# Binding a thioesterase II family protein from Burkholderia cenocepacia

Target sequence: SSGGGGRAAGGAPPLYVAVSALPPPHRQRPSDLHLQSDDALVGDVARLSGEHAALLADPEMRAIYLPMIRHDYRAIETYRRDRPPRIDAPLGVMLPLADPELDSDEAHAWQDVAARPIRVETFNGDHFYLRHQYPAVIAHLVERIDQSLRYGKEYT

Starting minibinder: LLLFAIFEVYDDDDDDDGLRRVKIRVRYGFGHSSEFWLYLSRSDPDRYDVVIELDGNDNPRRVFRFRN

In silico complex, binder last:
């Protein structure tokens, strides 16, 4: 069940879904970085975040994490989409303002695969912004969950 | 290492007793995930909401508190 949000989790659908730093499946940018050299892959990570680039400059950290990162790039680059997932749950899109992988047009294109009007909300930071904004992200999720539980379908 | 994150929020139980519990599944890339219980304080906006990180058997691993 590794396709997208909103399915296959024990039968009951989720009451809310949020996607962070991710374009919708039909707007994924094609690439084959998982097949390229370690230096090429590290270069792409540096494009996404200077902090992670500094981590991968350490050879011991690189040896530990780069295979994990390559695995994730492979998953993204080989499961781009045979068909887009349909998301019936309320959907929030979390757009980091300094993320080179996601622009506003791409964030709003999530509407193409959502059954309900989406909400796009911005956060300061790069592709890996969650590391430094955990309290704000949790507060955001709490607010959206509370709204979904209190008001149901009629106030969304 | 959060290449991206998908948060799926599931209603966990019937609502009774003044607290609401939801399960949050967070996917980090395609192969890693974490799950959390979130306990919402419905009657007191000045109380902390409580997040409990779970292991693979739904047992508590770590507890975080966040002010409303």
């Amino acid at each position: 069940s590794s396709g997208g949000g909103g399915r296959a989790a024990g039968g009951a659908p989720p009451l809310y879904v949020a996607v962070s730093a991710l374009p919708p499946p039909h707007r994924q940018r094609p690439s084959d970085l998982h097949l390229q050299s370690d230096d090429a892959l590290v270069g792409d990570v540096a494009r996404l975040s200077g902090e992670h680039a500094a981590l991968l400059a350490d050879p011991e950290m690189r040896a530990i994490y780069l295979p994990m990162i390559r695995h994730d790039y492979r998953a993204i680059e080989t499961y781009r989409r045979d068909r887009p997932p349909r998301i019936d749950a309320p959907l929030g899109v979390m757009l980091p303002l300094a993320d080179p992988e996601l622009d506003s047009d791409e964030a709003h294109a999530w509407q193409d695969v959502a059954a309900r009007p989406i909400r796009v909300e911005t956060f300061n930071g790069d592709h890996f912004y969650l590391r430094h904004q955990y309290p704000a992200v949790i507060a955001h999720l709490v607010e959206r969950i509370d709204q979904s539980l209190r008001y149901g379908k009629e106030y969304t | 290492l959060l290449l991206f994150a998908i948060f799926e929020v599931y209603d966990d139980d019937d609502d009774d007793d003044g607290l609401r519990r939801v399960k949050i599944r967070v996917r980090y890339g395609f192969g890693h995930s974490s799950e959390f219980w979130l306990y919402l304080s419905r009657s007191d906006p000045d109380r902390y909401d409580v997040v409990i990180e779970l292991d693979g058997n739904d047992n508590p691993r770590r507890v975080f508190r966040f002010r409303n």

All structures and effects described here are computed, drawn from predicted models evaluated at the binding interface rather than from measurement.

## Trial 1: A5I, R25E, L40A

Mutating the binder with A5I, R25E and L40A gives a predicted loss against the baseline, which is the starting design. The variant has no reliable bound model, so only the old contacts offer clues. Binder A5, in the first strand, forms a backbone hydrogen bond with target S20, and L40, in the third, rests against target V142. Binder R25 has no lasting contact. Isoleucine may crowd the strand pairing, and alanine may leave V142 uncovered.

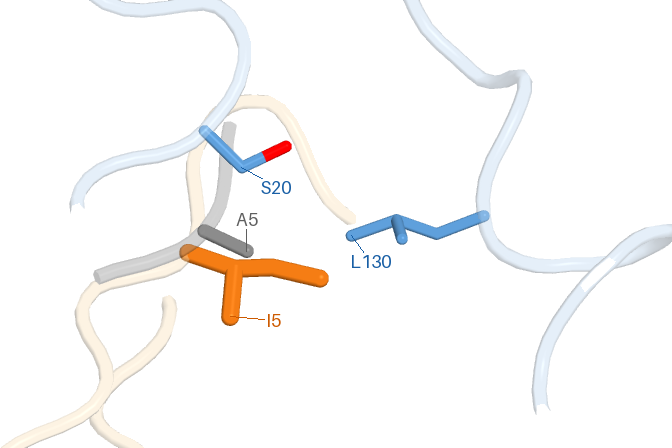
Binder mutation A5I near target S20 and L130, with the old side chain gray, the new one orange and target residues blue. Each close-up shows one of several predicted models, with close polar atoms joined by dashes; some don't hold up in repeat predictions, and the text doesn't count them.

## Trial 2: L1V, E8S, L38I

L1V, E8S and L38I together are predicted to be harmless, and the baseline stays. Binder I38 meets target V142 just as leucine did, a conservative hydrophobic exchange. Position 8 only grazes the target with either side chain. The shorter V1 gives up leucine's contact with target Y65 and only brushes I69 and nearby residues. The binder repositions, and its F66 moves from target I138 to P135. The N-terminal leucine appears dispensable.

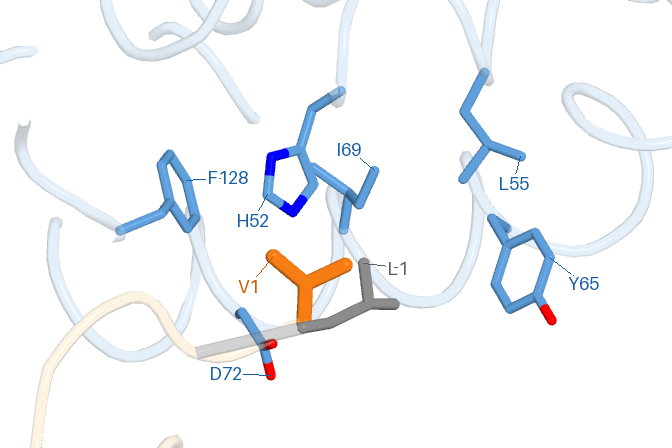
Binder mutation L1V, with target H52, L55, Y65, I69, D72 and F128.

## Trial 3: L38N, L40E, F66A

The combination L38N, L40E and F66A is disfavored by the calculation, which cannot place the binder with confidence. In the baseline, binder L38 and L40 both cover target V142, while F66 lies against I138 on the same helix. Polar groups are poor partners for these nonpolar side chains, and alanine has little reach. Stripping this hydrophobic patch is a plausible cause, though the mutations cannot be judged separately.

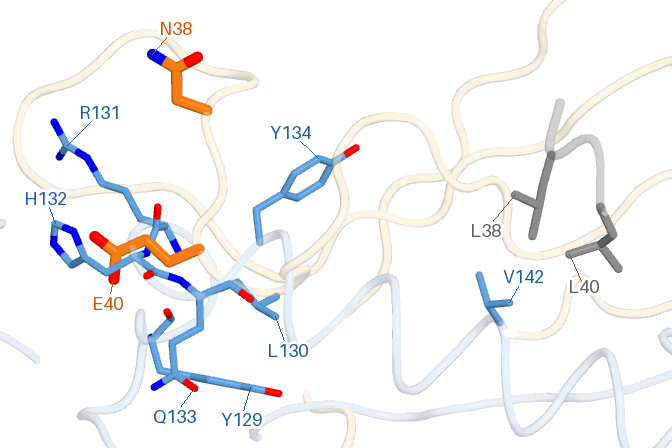
Binder mutations L40E and L38N, laid onto the earlier design's pose, with target Y129 through Y134 and V142.

## Trial 4: F4H, L40Q, F64D

With F4H, L40Q and F64D, the modelled interaction gets weaker. Binder H4 keeps the phenylalanine's contacts with target L22 and I76, but with a more polar ring. Q40 leaves target V142 and only skims D146, and D64 loses a faint contact with target Y134. Binder Y48 and V50 now reach target V142 and I138, respectively, without rescuing the design. The loss of leucine at 40 is again a suspect.

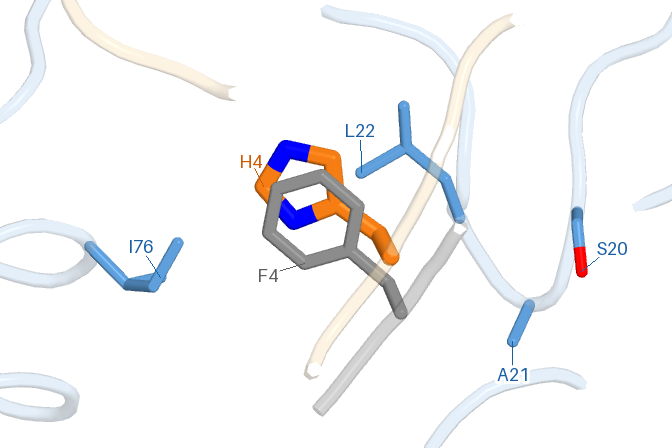
Binder mutation F4H, with target S20, A21, L22 and I76.

## Trial 5: V9W, Y10W, R27Q

Predicted affinity is lower after V9W, Y10W and R27Q. Binder W9 keeps the backbone bonds to target L15 and Y16 and the contact with I145, and also reaches R144. W10 remains on target P13 and P14 and adds a hydrogen bond to the A12 backbone. Position 27 stays disengaged, while binder L3 loses target Y73. These mostly richer contacts do not explain the result, although adjacent tryptophans may be awkward to accommodate in a paired strand.

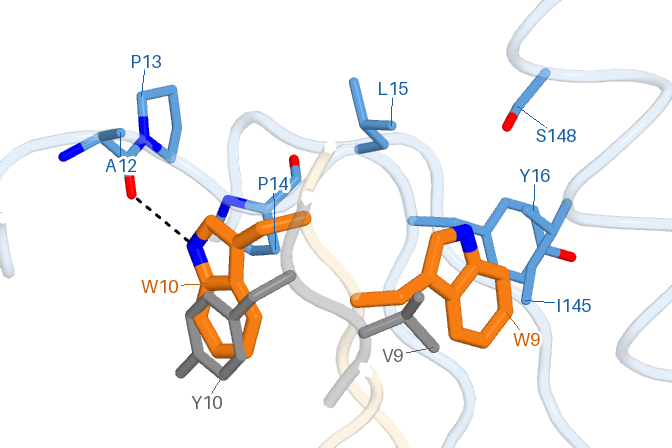
Binder mutations V9W and Y10W, with target A12 through Y16, I145 and S148.

## Trial 6: A5N, R20M, F30L

Introducing A5N, R20M and F30L is predicted to be harmful. Binder N5 preserves the backbone bond to target S20 but sets a polar amide against L130. M20 loses the contact that arginine made with target L149. In a binder loop, L30 exchanges phenylalanine's contacts with target A75 and I76 for a backbone hydrogen bond to D72. The mismatch at 5 or the lost contact at 20 could contribute, and both replacements of A5 have now accompanied predicted losses.

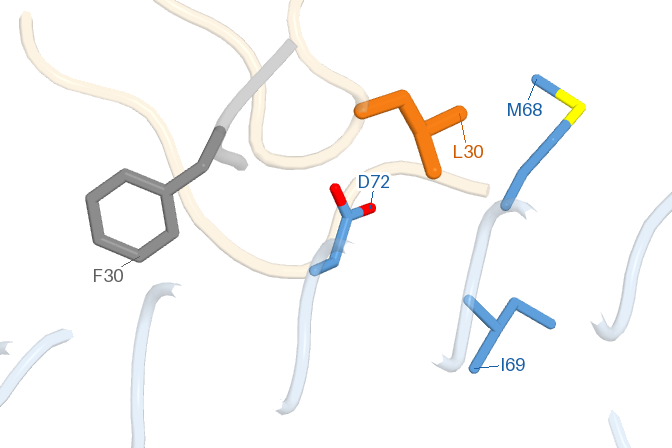
Binder mutation F30L, with the old binder laid onto the new pose and target M68, I69 and D72 drawn.

## Trial 7: L3I, F7Y, Y10S

The calculation disfavors the set L3I, F7Y and Y10S. Binder I3 keeps its backbone bond to target H127 but loses leucine's contacts with D72, Y73, I76 and F128. S10 abandons target P13 and P14, whose rings suit an aromatic partner. Y7 still pairs with target A18 but brings a hydroxyl among nonpolar M94, V137 and L141. The binder settles differently, and a new salt bridge from its D46 to target R150 apparently cannot offset the lost nonpolar contact.

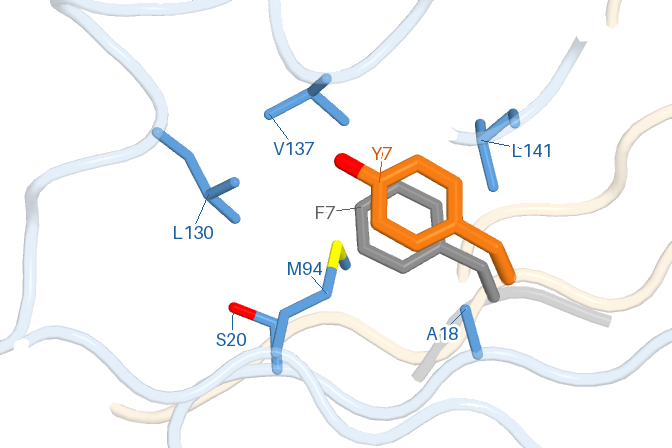
Binder mutation F7Y, with target A18, S20, M94, L130, V137 and L141.

## Trial 8: V9W, R25M, L38M

V9W returns, this time with R25M and L38M, and the result is a predicted loss with no dependable binding arrangement. Baseline V9 fits against target L15, Y16 and I145, between strand and helix. Both variants carrying tryptophan here fare worse, which suggests that it is too bulky. The flexible M38 might also cover target V142 less well, and replacing binder R25 could have an indirect effect.

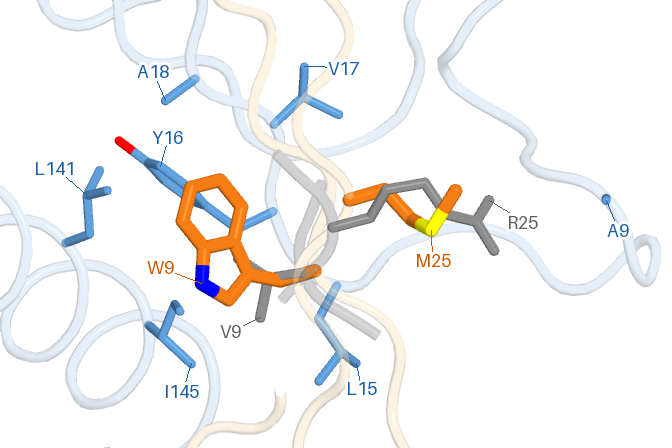
Binder mutations V9W and R25M, with target A9, L15 through A18, L141 and I145.

## Trial 9: R25A, F36D, R42V

R25A, F36D and R42V make the modelled interaction weaker, leaving the binder's placement uncertain. The old contacts explain little, since neither arginine holds the target consistently and binder F36 only brushes target Y134. Aspartate is a poor strand former, so F36D may disturb the binder's own sheet. Every variant replacing R25 has also lacked a reliable model, but always with other mutations present.

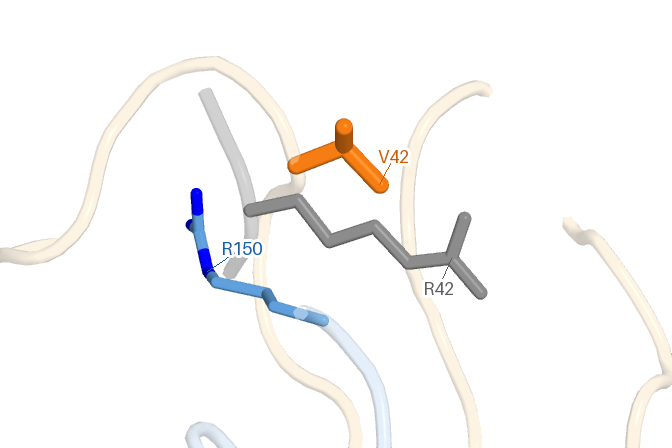
Binder mutation R42V, laid onto the earlier design's pose, with target R150.

## Trial 10: L2K, Y10P, F66L

Combining L2K, Y10P and F66L brings a large predicted loss, and no trustworthy complex emerges. In the baseline, binder L2 contacts target L130, Y10 lies on P13 and P14, and F66 meets I138. Proline at 10 both removes the aromatic ring and constrains the backbone beside the hydrogen bonds of binder V9, so it may disrupt strand pairing. The charge at 2 and the smaller side chain at 66 could add to the damage.

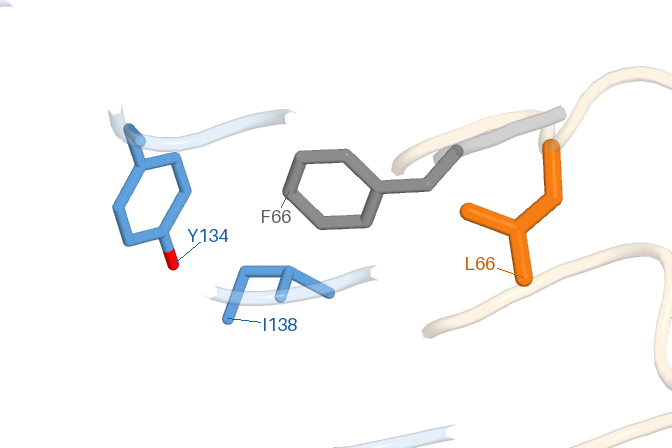
Binder mutation F66L, laid onto the earlier design's pose, with target Y134 and I138.

## Trial 11: F4G, F7I, V50P

F4G, F7I and V50P yield a predicted gain, and all three enter the baseline. Binder I7 retains the backbone bond to target A18 and contacts with A18 and L141, but no longer reaches M94 or L130. G4 gives up target L22 and I76, and position 50 remains away from the target. Elsewhere, binder P45 meets target R150, Y48 meets V142, and L2 moves from L130 to Y73.

Smaller side chains may let the first strand seat more comfortably, and β-branched isoleucine favors strand geometry. Proline might also stiffen its loop, so no single mutation can take the credit.

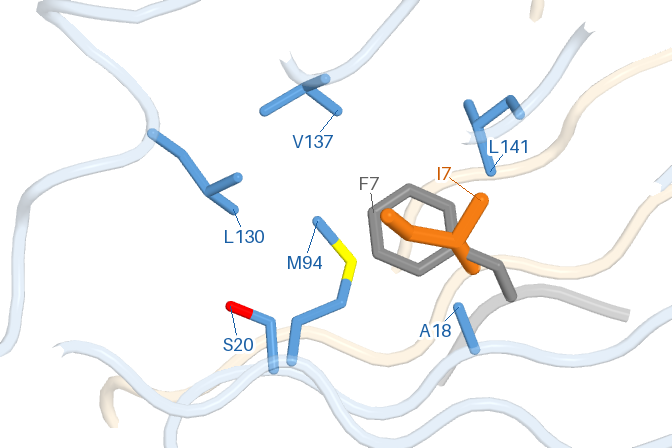
Binder mutation F7I, with target A18, S20, M94, L130, V137 and L141.

## Trial 12: I6L, E8R, R20Q

Against the new baseline, I6L, E8R and R20Q lower the predicted affinity. Binder L6 loses isoleucine's contact with target L22 and only skims V17, A18 and V19. R8 leaves target G5, while Q20 keeps the contact with target L149. The binder moves, and its P45 and Y48 separate from target R150 and V142. Although leucine and isoleucine are isomers, their different branching may matter in this strand.

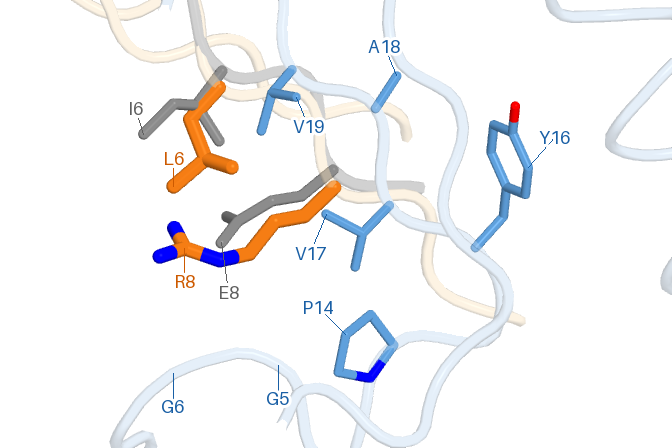
Binder mutations I6L and E8R, with target G5, G6, P14 and Y16 through V19.

## Trial 13: I7W, R27E, F30I

Next come I7W, R27E and F30I, which are disfavored as a group. Binder W7 recovers the contacts with target M94 and L130 that phenylalanine once made. E27 finds no stable partner. I30 lies against target A75 and Y79, whereas the baseline's F30 touched I69 and bonded through its backbone to D72. Binder P45 loses target R150. Together with trials 7 and 11, this suggests that position 7 suits a compact aliphatic side chain better than a ring.

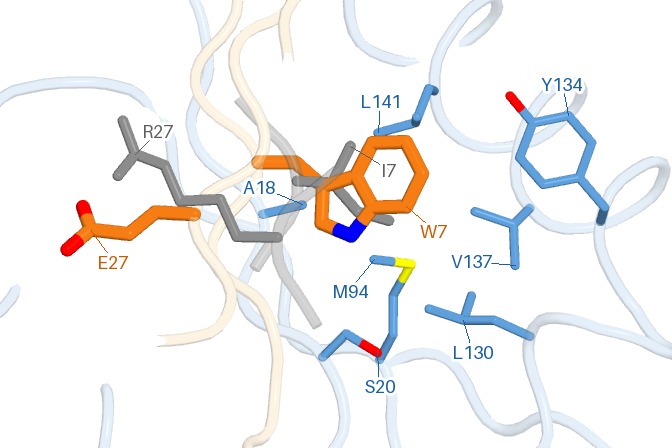
Binder mutations I7W and R27E, with target A18, S20, M94, L130, Y134, V137 and L141.

## Trial 14: V9A, R27E, F30N

When V9A, R27E and F30N are combined, the modelled interaction gets stronger, and the variant becomes the baseline. Binder A9 keeps the backbone bonds to target L15 and Y16 and touches both, as well as I145. The binder shifts, and N30 leaves target I69 and D72 for A75 and I76.

Binder E27 now forms salt bridges with target R81 and R83 and a hydrogen bond to Y79. An acid complements these arginines, whereas the original arginine shared their charge. Because the same glutamate made no such contacts in trial 13, its benefit probably depends on the surrounding residues and the binder's placement.

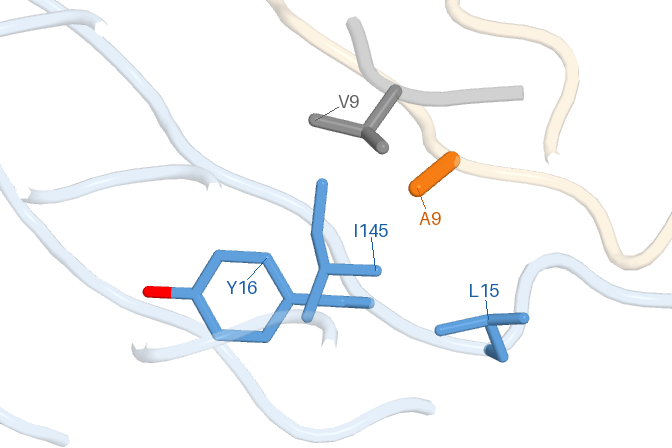
Binder mutation V9A, with target L15, Y16 and I145.

## Trial 15: A9G, D11Y, E35R

The set A9G, D11Y and E35R is predicted to be harmful. Binder G9 retains the backbone bonds but loses alanine's nonpolar contacts with target L15, Y16 and I145. Y11 only grazes target L15, as aspartate did, and position 35 stays out of contact. Binder R20 trades target L149 for a salt bridge with D146. Position 9 seems to need a small side chain: glycine offers none and makes the strand more flexible, while tryptophan is probably too large.

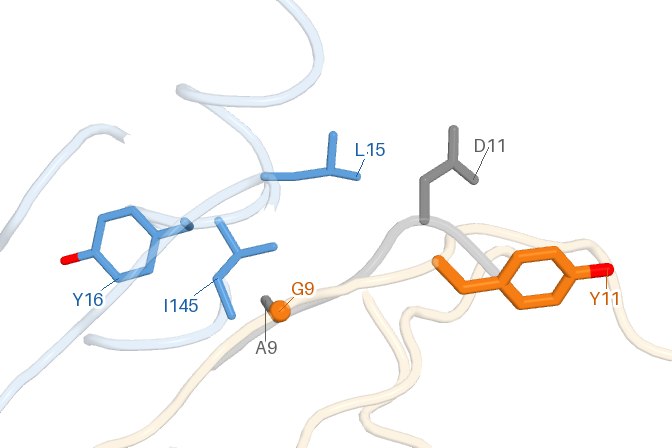
Binder mutations A9G and D11Y, with target L15, Y16 and I145.

## Trial 16: L1S, Y48W, F64Y

With L1S, Y48W and F64Y, predicted affinity is higher, and the mutations are carried forward. Binder Y48 contacted only target V142, but the broader indole of W48 spans P135, I138, A139 and V142 along the helix. Binder F66 also gains target P135. S1 gives up leucine's contact with target D72 and just brushes I76, and position 64 still has no persistent partner. Better coverage of the nonpolar helix face is the likeliest explanation, although Y48W is not tested alone.

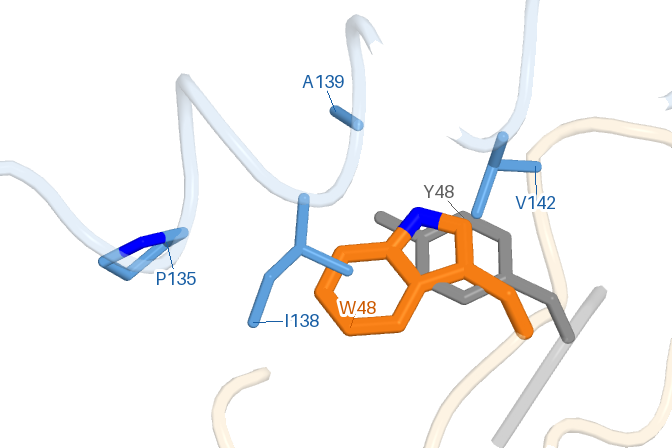
Binder mutation Y48W, with target P135, I138, A139 and V142.

## The resulting design

The best design comes from trial 16. It carries L1S, F4G, F7I, V9A, R27E, F30N, Y48W, V50P and F64Y, has a confidently modelled interface, and is predicted to be far better than the start.

Final sequence: SLLGAIIEAYDDDDDDDGLRRVKIRVEYGNGHSSEFWLYLSRSDPDRWDPVIELDGNDNPRRVYRFRN

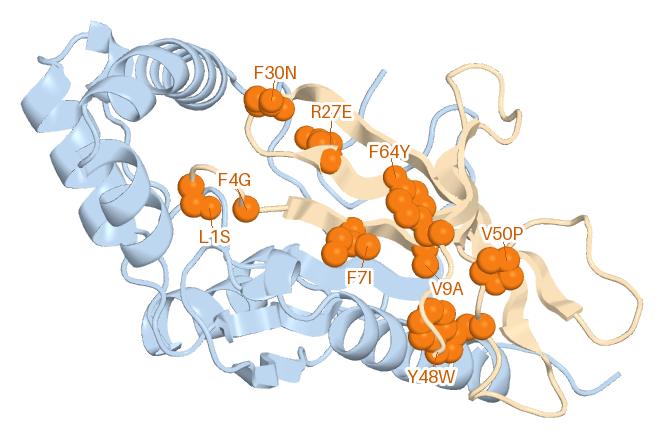
The whole final complex, with the target pale blue, the binder pale orange and side chains that differ from the start as orange spheres.

## What this target wants from a binder

The predictions favor a binder strand that pairs with target L15 through S20, using the backbone of binder positions 5, 7 and 9. The favored side chains are compact: alanine at 5 and 9 and isoleucine at 6 and 7, followed by tyrosine at 10 against target P13 and P14.

They also favor hydrophobic cover for the target helix from Y134 to L149. Binder L38 and L40 meet V142, V22 meets I145, the long side chain of R20 reaches L149, and W48 and F66 spread over the region around P135 and I138. On the other flank, glutamate at binder 27 complements target R81 and Y79 when positioned to reach them, here in the company of N30.

Disfavored variants include those with tyrosine or tryptophan at binder 7, tryptophan or glycine at 9, proline or serine at 10, polar residues at 38 or 40, and smaller residues at 40 or 66. Each preference is inferred from mutations made in groups. Overall, the calculation favors modest side chains along the paired strand and broad aromatic ones over the helix face.